User: The target is sporulation protein YqfC from Cellulosilyticum.

Target sequence: MIKPNKKNKLAKINLREQVAKGLDIPTEVMSNVPVIKLSGNKEISIENFISLVEYTPQKVRLNTRCGLLIIDGVALEAKSMTAERMLIKGTILQVAFAI

Starting nanobody, numbered sequentially along the chain: QVQLVESGGGLVQAGDSLRLSCAASGRTDGTLAAGWFRQALGKEREFVAVILLFIDRTYYTDSVKGRFTISRDNAKNTVYLQMNSLKPEDTAVYYCARAEGVSARRLFSVEGYDYWGQGTQVTVSS

Predicted structure:
């Protein structure tokens, strides 16, 4: 959590931190199940993931409430990432959860 | 298994510029974010800047916006902090950090980072 100026100690995201407002999301949103949308086999959008843990042109792995989401593909490239949504383009070959 | 070494600190006058470097060695191909933190005497370590290495997106603490720029050179496994228009309140030990995973919730906190350098002193005199 970034302090905006010296007069403001923003609400703690953890007990010792400052803020970036655009990346903070409410805890209840972070606890929701992932929502995955495919546009054909060329684009995948993932909402409500916890964290990105692996990113290569052949494999993207995301921690989610439902386990580790694994996206296998070719020429995978992240086009955007917010605290709640990630958009990946490329050729998607497989989408799976590993527990 | 990632080692980080900061360099480029020193003593300068207000208004001067400095460029810090953070050279990484070891297995750096698994790190997805690189950041700079600083710690002034008697204060807690605070977030300065971060670059998301996979999407080339940057964020800054408010007090340095417009003056500091984080950048990277992937071929050299090096992340830079260009510090322009330095002020005495920028005086601190600067630490670079890298994270294997990226969580939006912890991006600006020390707990979000797995590897740390030993720090380089920046002193800005009036």
């Amino acid at each position: 959590m970034i302090k905006p100026n010296k007069k403001n100690k923003l609400a703690k995201i953890n007990l010792r931190e400052q803020v970036a407002k655009g990346l903070d999301i409410p805890t209840e949103v972070m606890s929701n199940v992932p929502v995955i949308k495919l546009s054909g086999n060329k684009e995948i959008s993932i909402e409500n993931f916890i964290s990105l843990v692996e990113y290569t042109p052949q494999k993207v792995r995301l921690n989610t409430r439902c386990g580790l989401l694994i996206i296998d593909g070719v020429a995978l490239e992240a086009k955007s990432m917010t605290a709640e949504r990630m958009l990946i383009k490329g050729t998607i070959l497989q989408v799976a959860f590993a527990i | 298994q990632v080692q980080l070494v900061e360099s480029g600190g020193g003593l300068v006058q207000a208004g001067d510029s400095l460029r810090l470097s953070c050279a990484a060695s070891g297995r750096t191909d698994g790190t997805l974010a690189a950041g700079w933190f600083r710690q002034a005497l008697g204060k807690e370590r605070e977030f300065v800047a971060v670059i998301l290495l996979f999407i080339d997106r940057t964020y800054y603490t408010d007090s340095v916006k417009g003056r500091f720029t984080i950048s990277r050179d992937n071929a050299k496994n090096t992340v830079y902090l260009q510090m322009n228009s330095l002020k005495p309140e920028d005086t601190a030990v600067y630490y670079c950090a890298r994270a294997e995973g990226v969580s939006a919730r912890r991006l600006f906190s020390v707990e979000g980072y797995d590897y740390w350098g030993q720090g380089t002193q920046v002193t800005v005199s009036s």

All structures and binding outcomes here are predictions, with no measurements behind them.

For the first round, label the S109N variant as a gain, a loss or neutral for binding.

Reply: Neutral, as predicted. The nanobody has no reliable placement on the target with either serine or asparagine at this CDR3 position, so there are no contacts to compare. The starting sequence remains the working design.

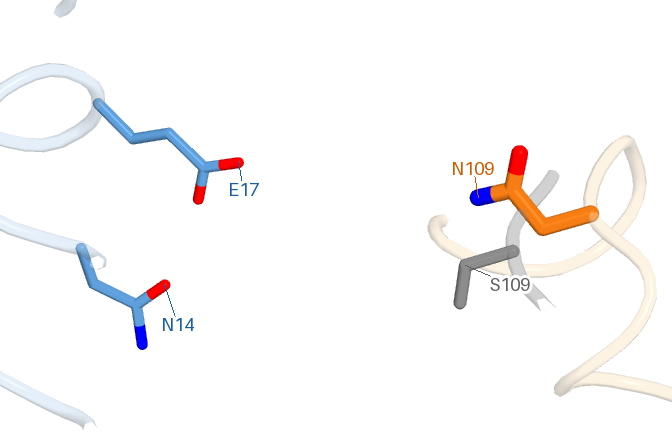
S109N near target Asn14 and Glu17, with the old side chain in gray, the new one in orange and target residues in blue. Only one of the repeated predictions is pictured each time, with dashes for its possible hydrogen bonds; only those that persist from model to model count as bonds in the text.

User: Explain whether L32I gains or loses affinity compared with the working design.

Reply: It loses predicted affinity. Isoleucine moves the branch of this CDR1 side chain next to the backbone, but neither version docks convincingly, so contacts cannot explain the loss. Leu32 stays.

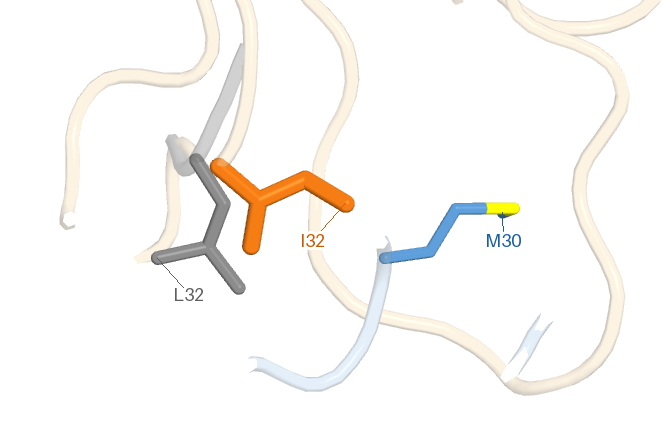
L32I near target Met30, with the old binder laid onto the new pose.

User: I wonder how E111R affects recognition of the target.

Reply: Modelled recognition looks essentially the same. Reversing this CDR3 charge leaves the binding mode unresolved, and Glu111 is retained.

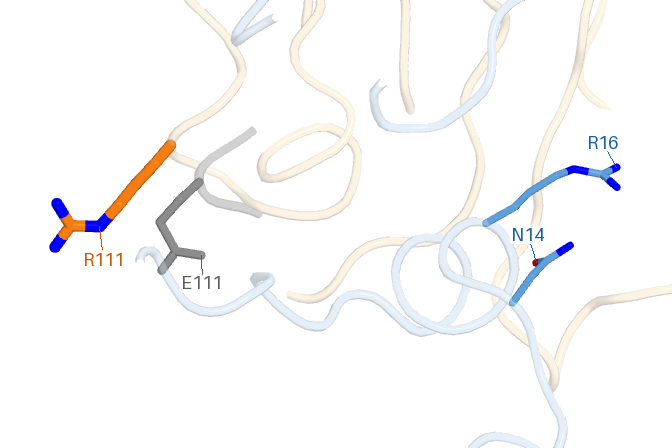
E111R with target Asn14 and Arg16.

User: Does S109P together with E111S bind more tightly?

Reply: No, it is predicted to bind about as tightly. Proline restricts the CDR3 backbone and serine removes a negative charge, yet no dependable pose emerges. Neither replacement is kept.

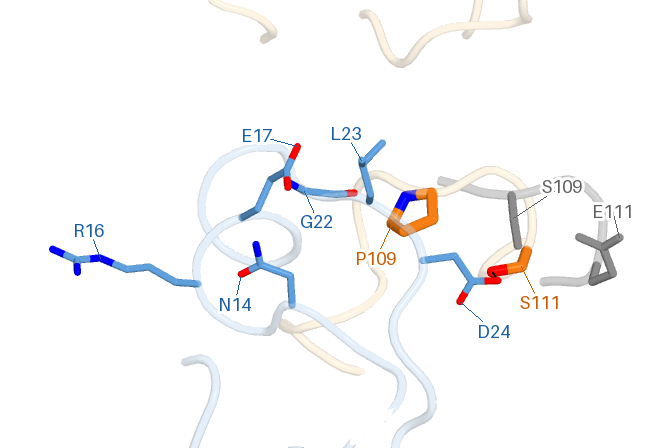
S109P and E111S with target Asn14, Arg16, Glu17, Gly22, Leu23 and Asp24.

User: Is G101I with A104M a gain, a loss or neutral?

Reply: A large predicted gain. The nanobody now takes a defined position on the target. In CDR3, Met104 rests against target Met81, Thr82 and Ala83, where a strand runs into a loop, while Ile101 grazes target Ser51, Leu52 and Val53.

Methionine's long, flexible side chain plausibly covers surface that alanine cannot reach, and replacing glycine may stiffen CDR3. This round cannot divide the credit between them. Both enter the working design.

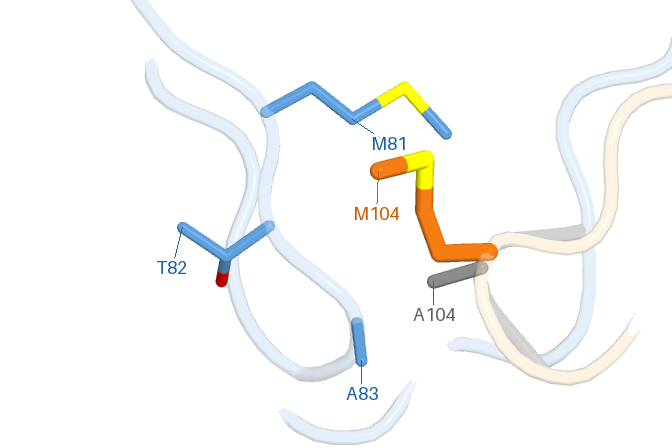
A104M with target Met81, Thr82 and Ala83, the old binder laid onto the new pose.

User: Does G112L gain or lose affinity?

Reply: It gains computed affinity. Neither glycine nor leucine at this CDR3 position keeps a consistent contact with the target, but the pose moves and binder Arg105 now lies against target Glu84. The benefit may be indirect, with leucine limiting the shapes the loop can adopt. Leu112 is carried forward.

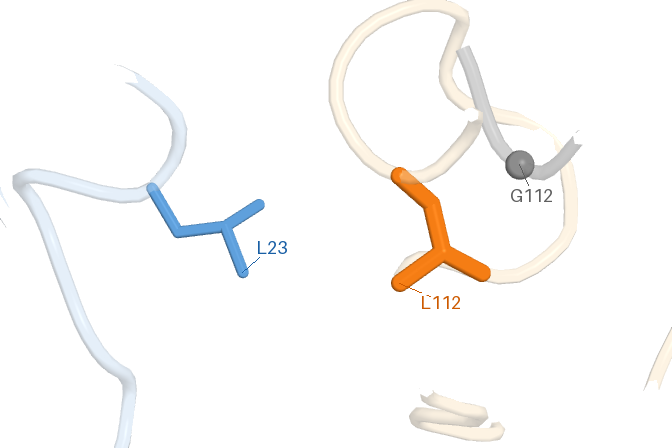
G112L with target Leu23.

User: Help me understand what S103A does to recognition.

Reply: Predicted recognition is essentially unchanged. Serine and alanine at this CDR3 position both just brush target Ile50 and Ser51, suggesting that the hydroxyl adds little. The binder shifts and its Arg105 stops packing against target Glu84, at no evident cost. The working design keeps Ser103.

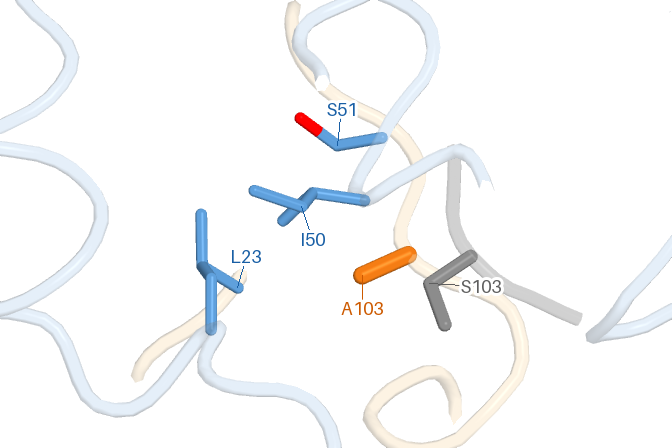
S103A with target Leu23, Ile50 and Ser51.

User: Does the I55R variant bind more tightly than the working design?

Reply: No, far less tightly in the prediction. Ile55 in CDR2 sits against target Ala78 and Ser80, whereas arginine keeps only Ser80. The pose changes, bringing binder Glu100 against target Lys6 and binder Arg105 against target Thr27, with a backbone hydrogen bond from binder Leu112 to target Lys9.

These additions do not compensate. A long, charged side chain probably suits this patch of small strand residues less well than a compact hydrophobic one. Ile55 stays.

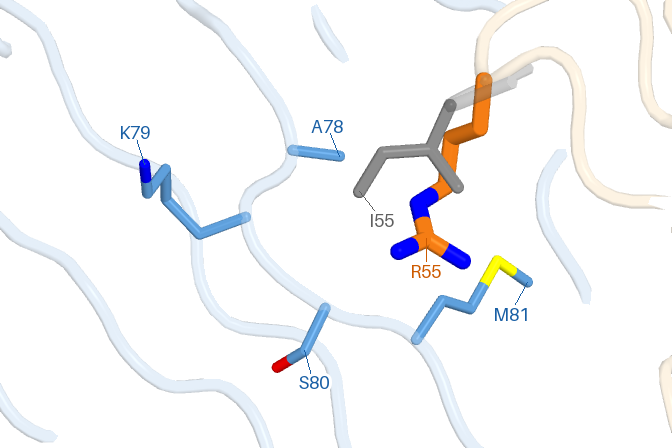
I55R with target Ala78, Lys79, Ser80 and Met81.

User: Label Y115K as a gain, a loss or neutral.

Reply: Neutral for predicted binding. Neither the ring nor the lysine at this end of CDR3 engages the target steadily. The pose adjusts and binder Arg105 loses its packing with target Glu84, again with little consequence. Tyr115 is retained.

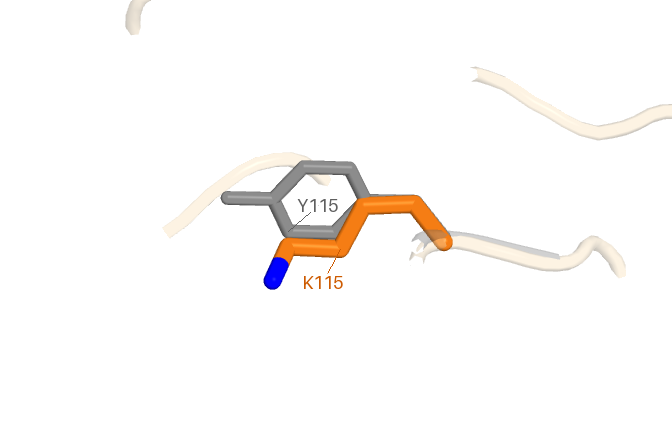
Y115K with the old binder laid onto the new pose and no target residue close enough to draw.

User: Explain whether L32F gains or loses affinity.

Reply: It loses a great deal of predicted affinity. Binder Leu32 nestles against target Leu52 and Val53. Phenylalanine instead meets Glu54 and Tyr55, farther along the same target strand, and the nanobody repositions. Both side chains are hydrophobic, so the likely problem is that the broad, rigid ring does not fit where leucine does. Leu32 stays.

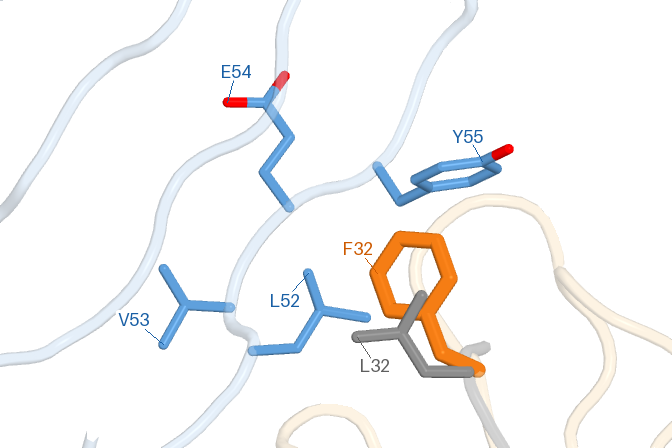
L32F with target Leu52, Val53, Glu54 and Tyr55, the old binder laid onto the new pose.

User: What effect does E111Q have on recognition?

Reply: Recognition looks about the same in the model. Binder position 111 has no lasting target contact as either an acid or an amide. Binder Arg105 loses both its packing and its salt bridge with target Glu84, which suggests that this pairing contributes little. The replacement is not adopted.

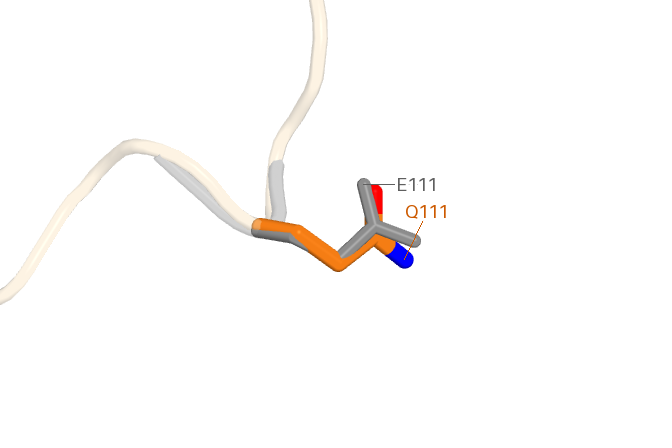
E111Q with the old binder laid onto the new pose and no target residue within drawing range.

User: Does Y115Q make binding tighter?

Reply: No, binding is expected to be about as tight. Glutamine, like tyrosine, forms no persistent target contact. Together with the lysine result, this suggests that the interface does not depend on a ring at binder position 115. The working design is unchanged.

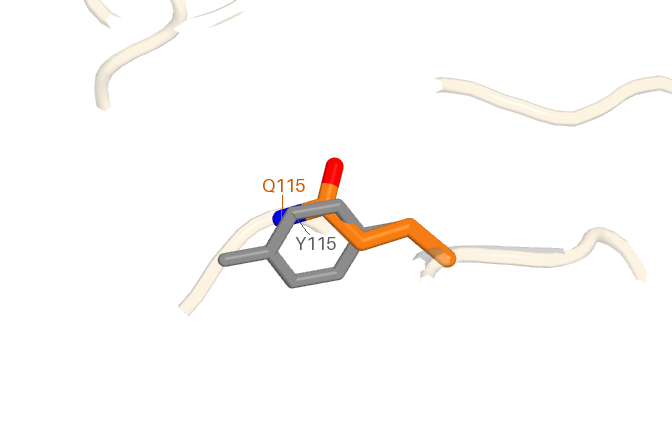
Y115Q with the old binder laid onto the new pose and no target residue near enough to show.

User: Is M104A a gain, a loss or neutral?

Reply: A large predicted loss. Binder Met104 spans target Met81, Thr82 and Ala83, while alanine reaches only Ala83. Because Ile101 is still present, this reversal isolates one half of the earlier paired replacement and shows that methionine matters in its own right, probably through its nonpolar reach. Met104 stays.

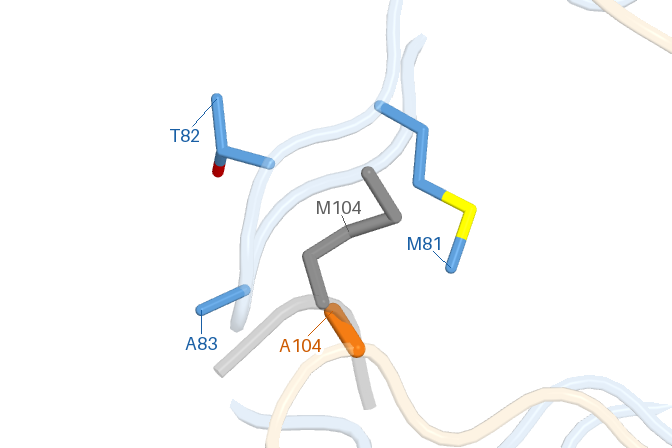
M104A with target Met81, Thr82 and Ala83.

User: Does S103N gain or lose affinity against the working design?

Reply: It gains predicted affinity. Asparagine only skims target Ile50 and Ser51, as serine does, so its own contacts do not explain the gain. The pose shifts, however: binder Ile101 now packs against target Lys21 and Leu23, and binder Asp114 forms a salt bridge with that same helix lysine. Binder Leu32 lets go of target Val53.

Since alanine at 103 is neutral, the larger polar amide may favor a loop arrangement that engages this additional surface. Asn103 joins the working design.

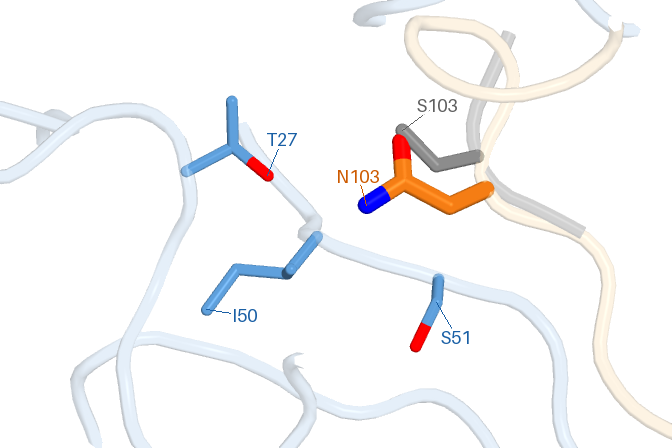
S103N with target Thr27, Ile50 and Ser51.

User: I wonder how L32I affects recognition in this newer background.

Reply: Predicted recognition suffers. Binder Leu32 contacts target Leu52, and isoleucine adds target Val53, but the pose moves and binder Ile101 comes away from target Leu23. With the earlier isoleucine and phenylalanine results, this points to a preference for leucine's particular shape. Leu32 is retained.

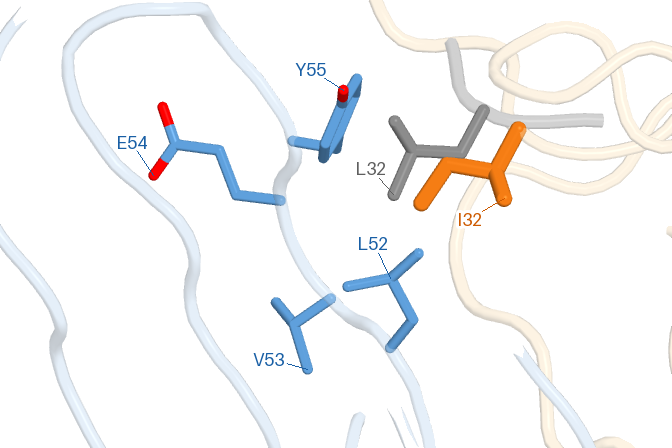
L32I with target Leu52, Val53, Glu54 and Tyr55.

User: Does the F54L variant bind more tightly?

Reply: No, it is predicted to bind far less tightly. Phe54 in CDR2 lies on a hydrophobic patch formed by target Leu52, Tyr55 and Met81. Leucine touches the same residues but presumably fills the space less completely than a flat ring.

The nanobody also resettles. Its Ile55 and Val102 pick up target Met81, but Ile55 loses target Ser80, and its Ile101 loses target Lys21 and Leu23. Phe54 stays.

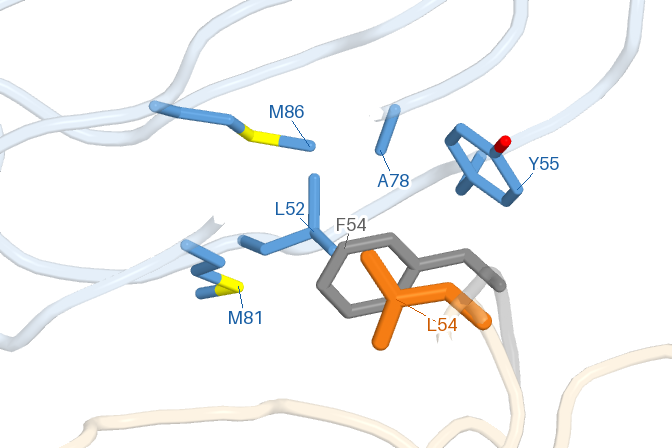
F54L with target Leu52, Tyr55, Ala78, Met81 and Met86.

User: Label V102M as a gain, a loss or neutral.

Reply: A loss in computed binding. Val102 in CDR3 makes a backbone-to-backbone hydrogen bond with target Leu52. Methionine preserves it and adds packing against target Met81, while binder Glu111 gains a salt bridge with target Arg16.

The contacts alone do not account for the loss. One possibility is that beta-branched valine better supports the extended backbone used to pair with a strand. Val102 is kept.

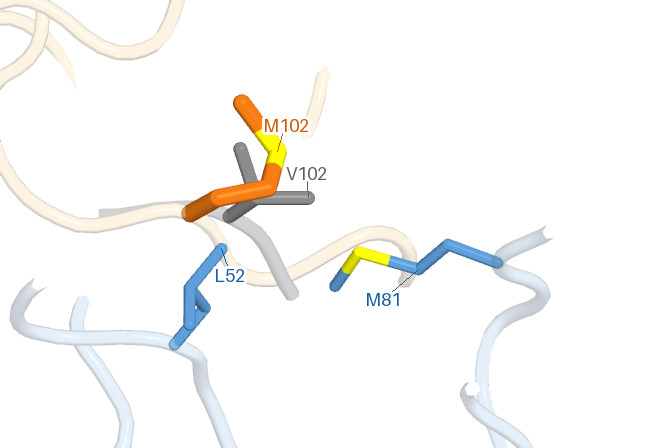
V102M with target Leu52 and Met81.

User: Explain whether F54W gains or loses affinity.

Reply: Predicted affinity falls sharply. Tryptophan meets target Leu52, Tyr55 and Met81 just as phenylalanine does, and binder Glu111 gains a salt bridge with target Arg16, so no missing partner explains it. The larger double ring may sit awkwardly on the patch. Phe54 remains.

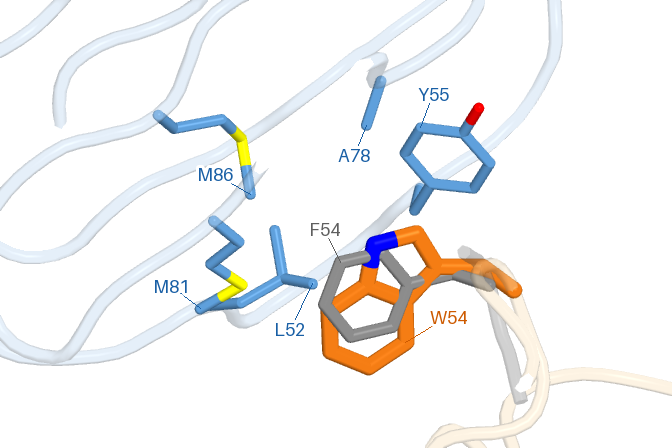
F54W with target Leu52, Tyr55, Ala78, Met81 and Met86.

User: How does F54Y affect recognition?

Reply: Modelled recognition suffers, though less than with leucine or tryptophan. Tyrosine keeps phenylalanine's contacts with target Leu52, Tyr55 and Met81 and also reaches target Met86. It preserves the ring shape, but placing a hydroxyl in nonpolar surroundings probably carries a cost. The working design keeps Phe54.

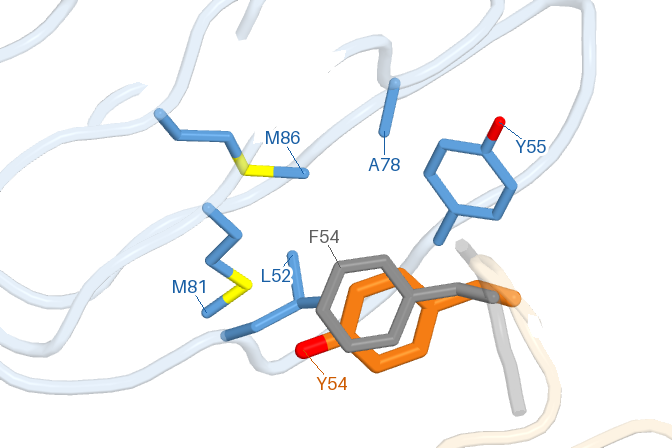
F54Y with target Leu52, Tyr55, Ala78, Met81 and Met86.

User: Which design is best overall?

Reply: The one carrying G101I, S103N, A104M and G112L. It is predicted to bind far better than the starting nanobody, with a confidently modelled interface.

Final sequence: QVQLVESGGGLVQAGDSLRLSCAASGRTDGTLAAGWFRQALGKEREFVAVILLFIDRTYYTDSVKGRFTISRDNAKNTVYLQMNSLKPEDTAVYYCARAEIVNMRRLFSVELYDYWGQGTQVTVSS

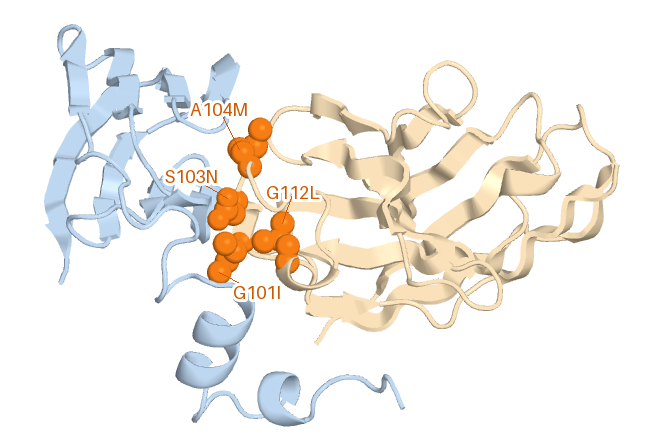
The whole final complex, with the target in pale blue, the binder in pale orange and side chains that differ from the start as orange spheres.

User: What does this target want from a binder?

Reply: The predictions favor closely fitted hydrophobic side chains on the target strands around Leu52 and Met81. On the binder, that means leucine at 32 against target Leu52, phenylalanine at 54 against target Leu52, Tyr55 and Met81, and a compact nonpolar residue such as isoleucine at 55 against target Ala78 and Ser80. In CDR3, they favor methionine's reach at 104 across target Met81 to Ala83, and valine at 102, whose backbone pairs with target Leu52.

Around this core, binder Ile101 covers target Lys21, Leu23 and Val53, and binder Asp114 pairs with target Lys21. Binder Arg105 hydrogen-bonds to the backbone of target Ala83 and forms a salt bridge with target Glu84, although that bridge appears dispensable. Binder Asn103 and Leu112 seem to help indirectly, while positions 111 and 115 tolerate the replacements tried.

The predictions argue against arginine at binder position 55, shortening 104 to alanine, methionine at 102, and even conservative changes of shape at 32 or 54. Several variants add contacts and still lose predicted affinity, so preserving the fit of this core appears to matter more than reaching additional target residues.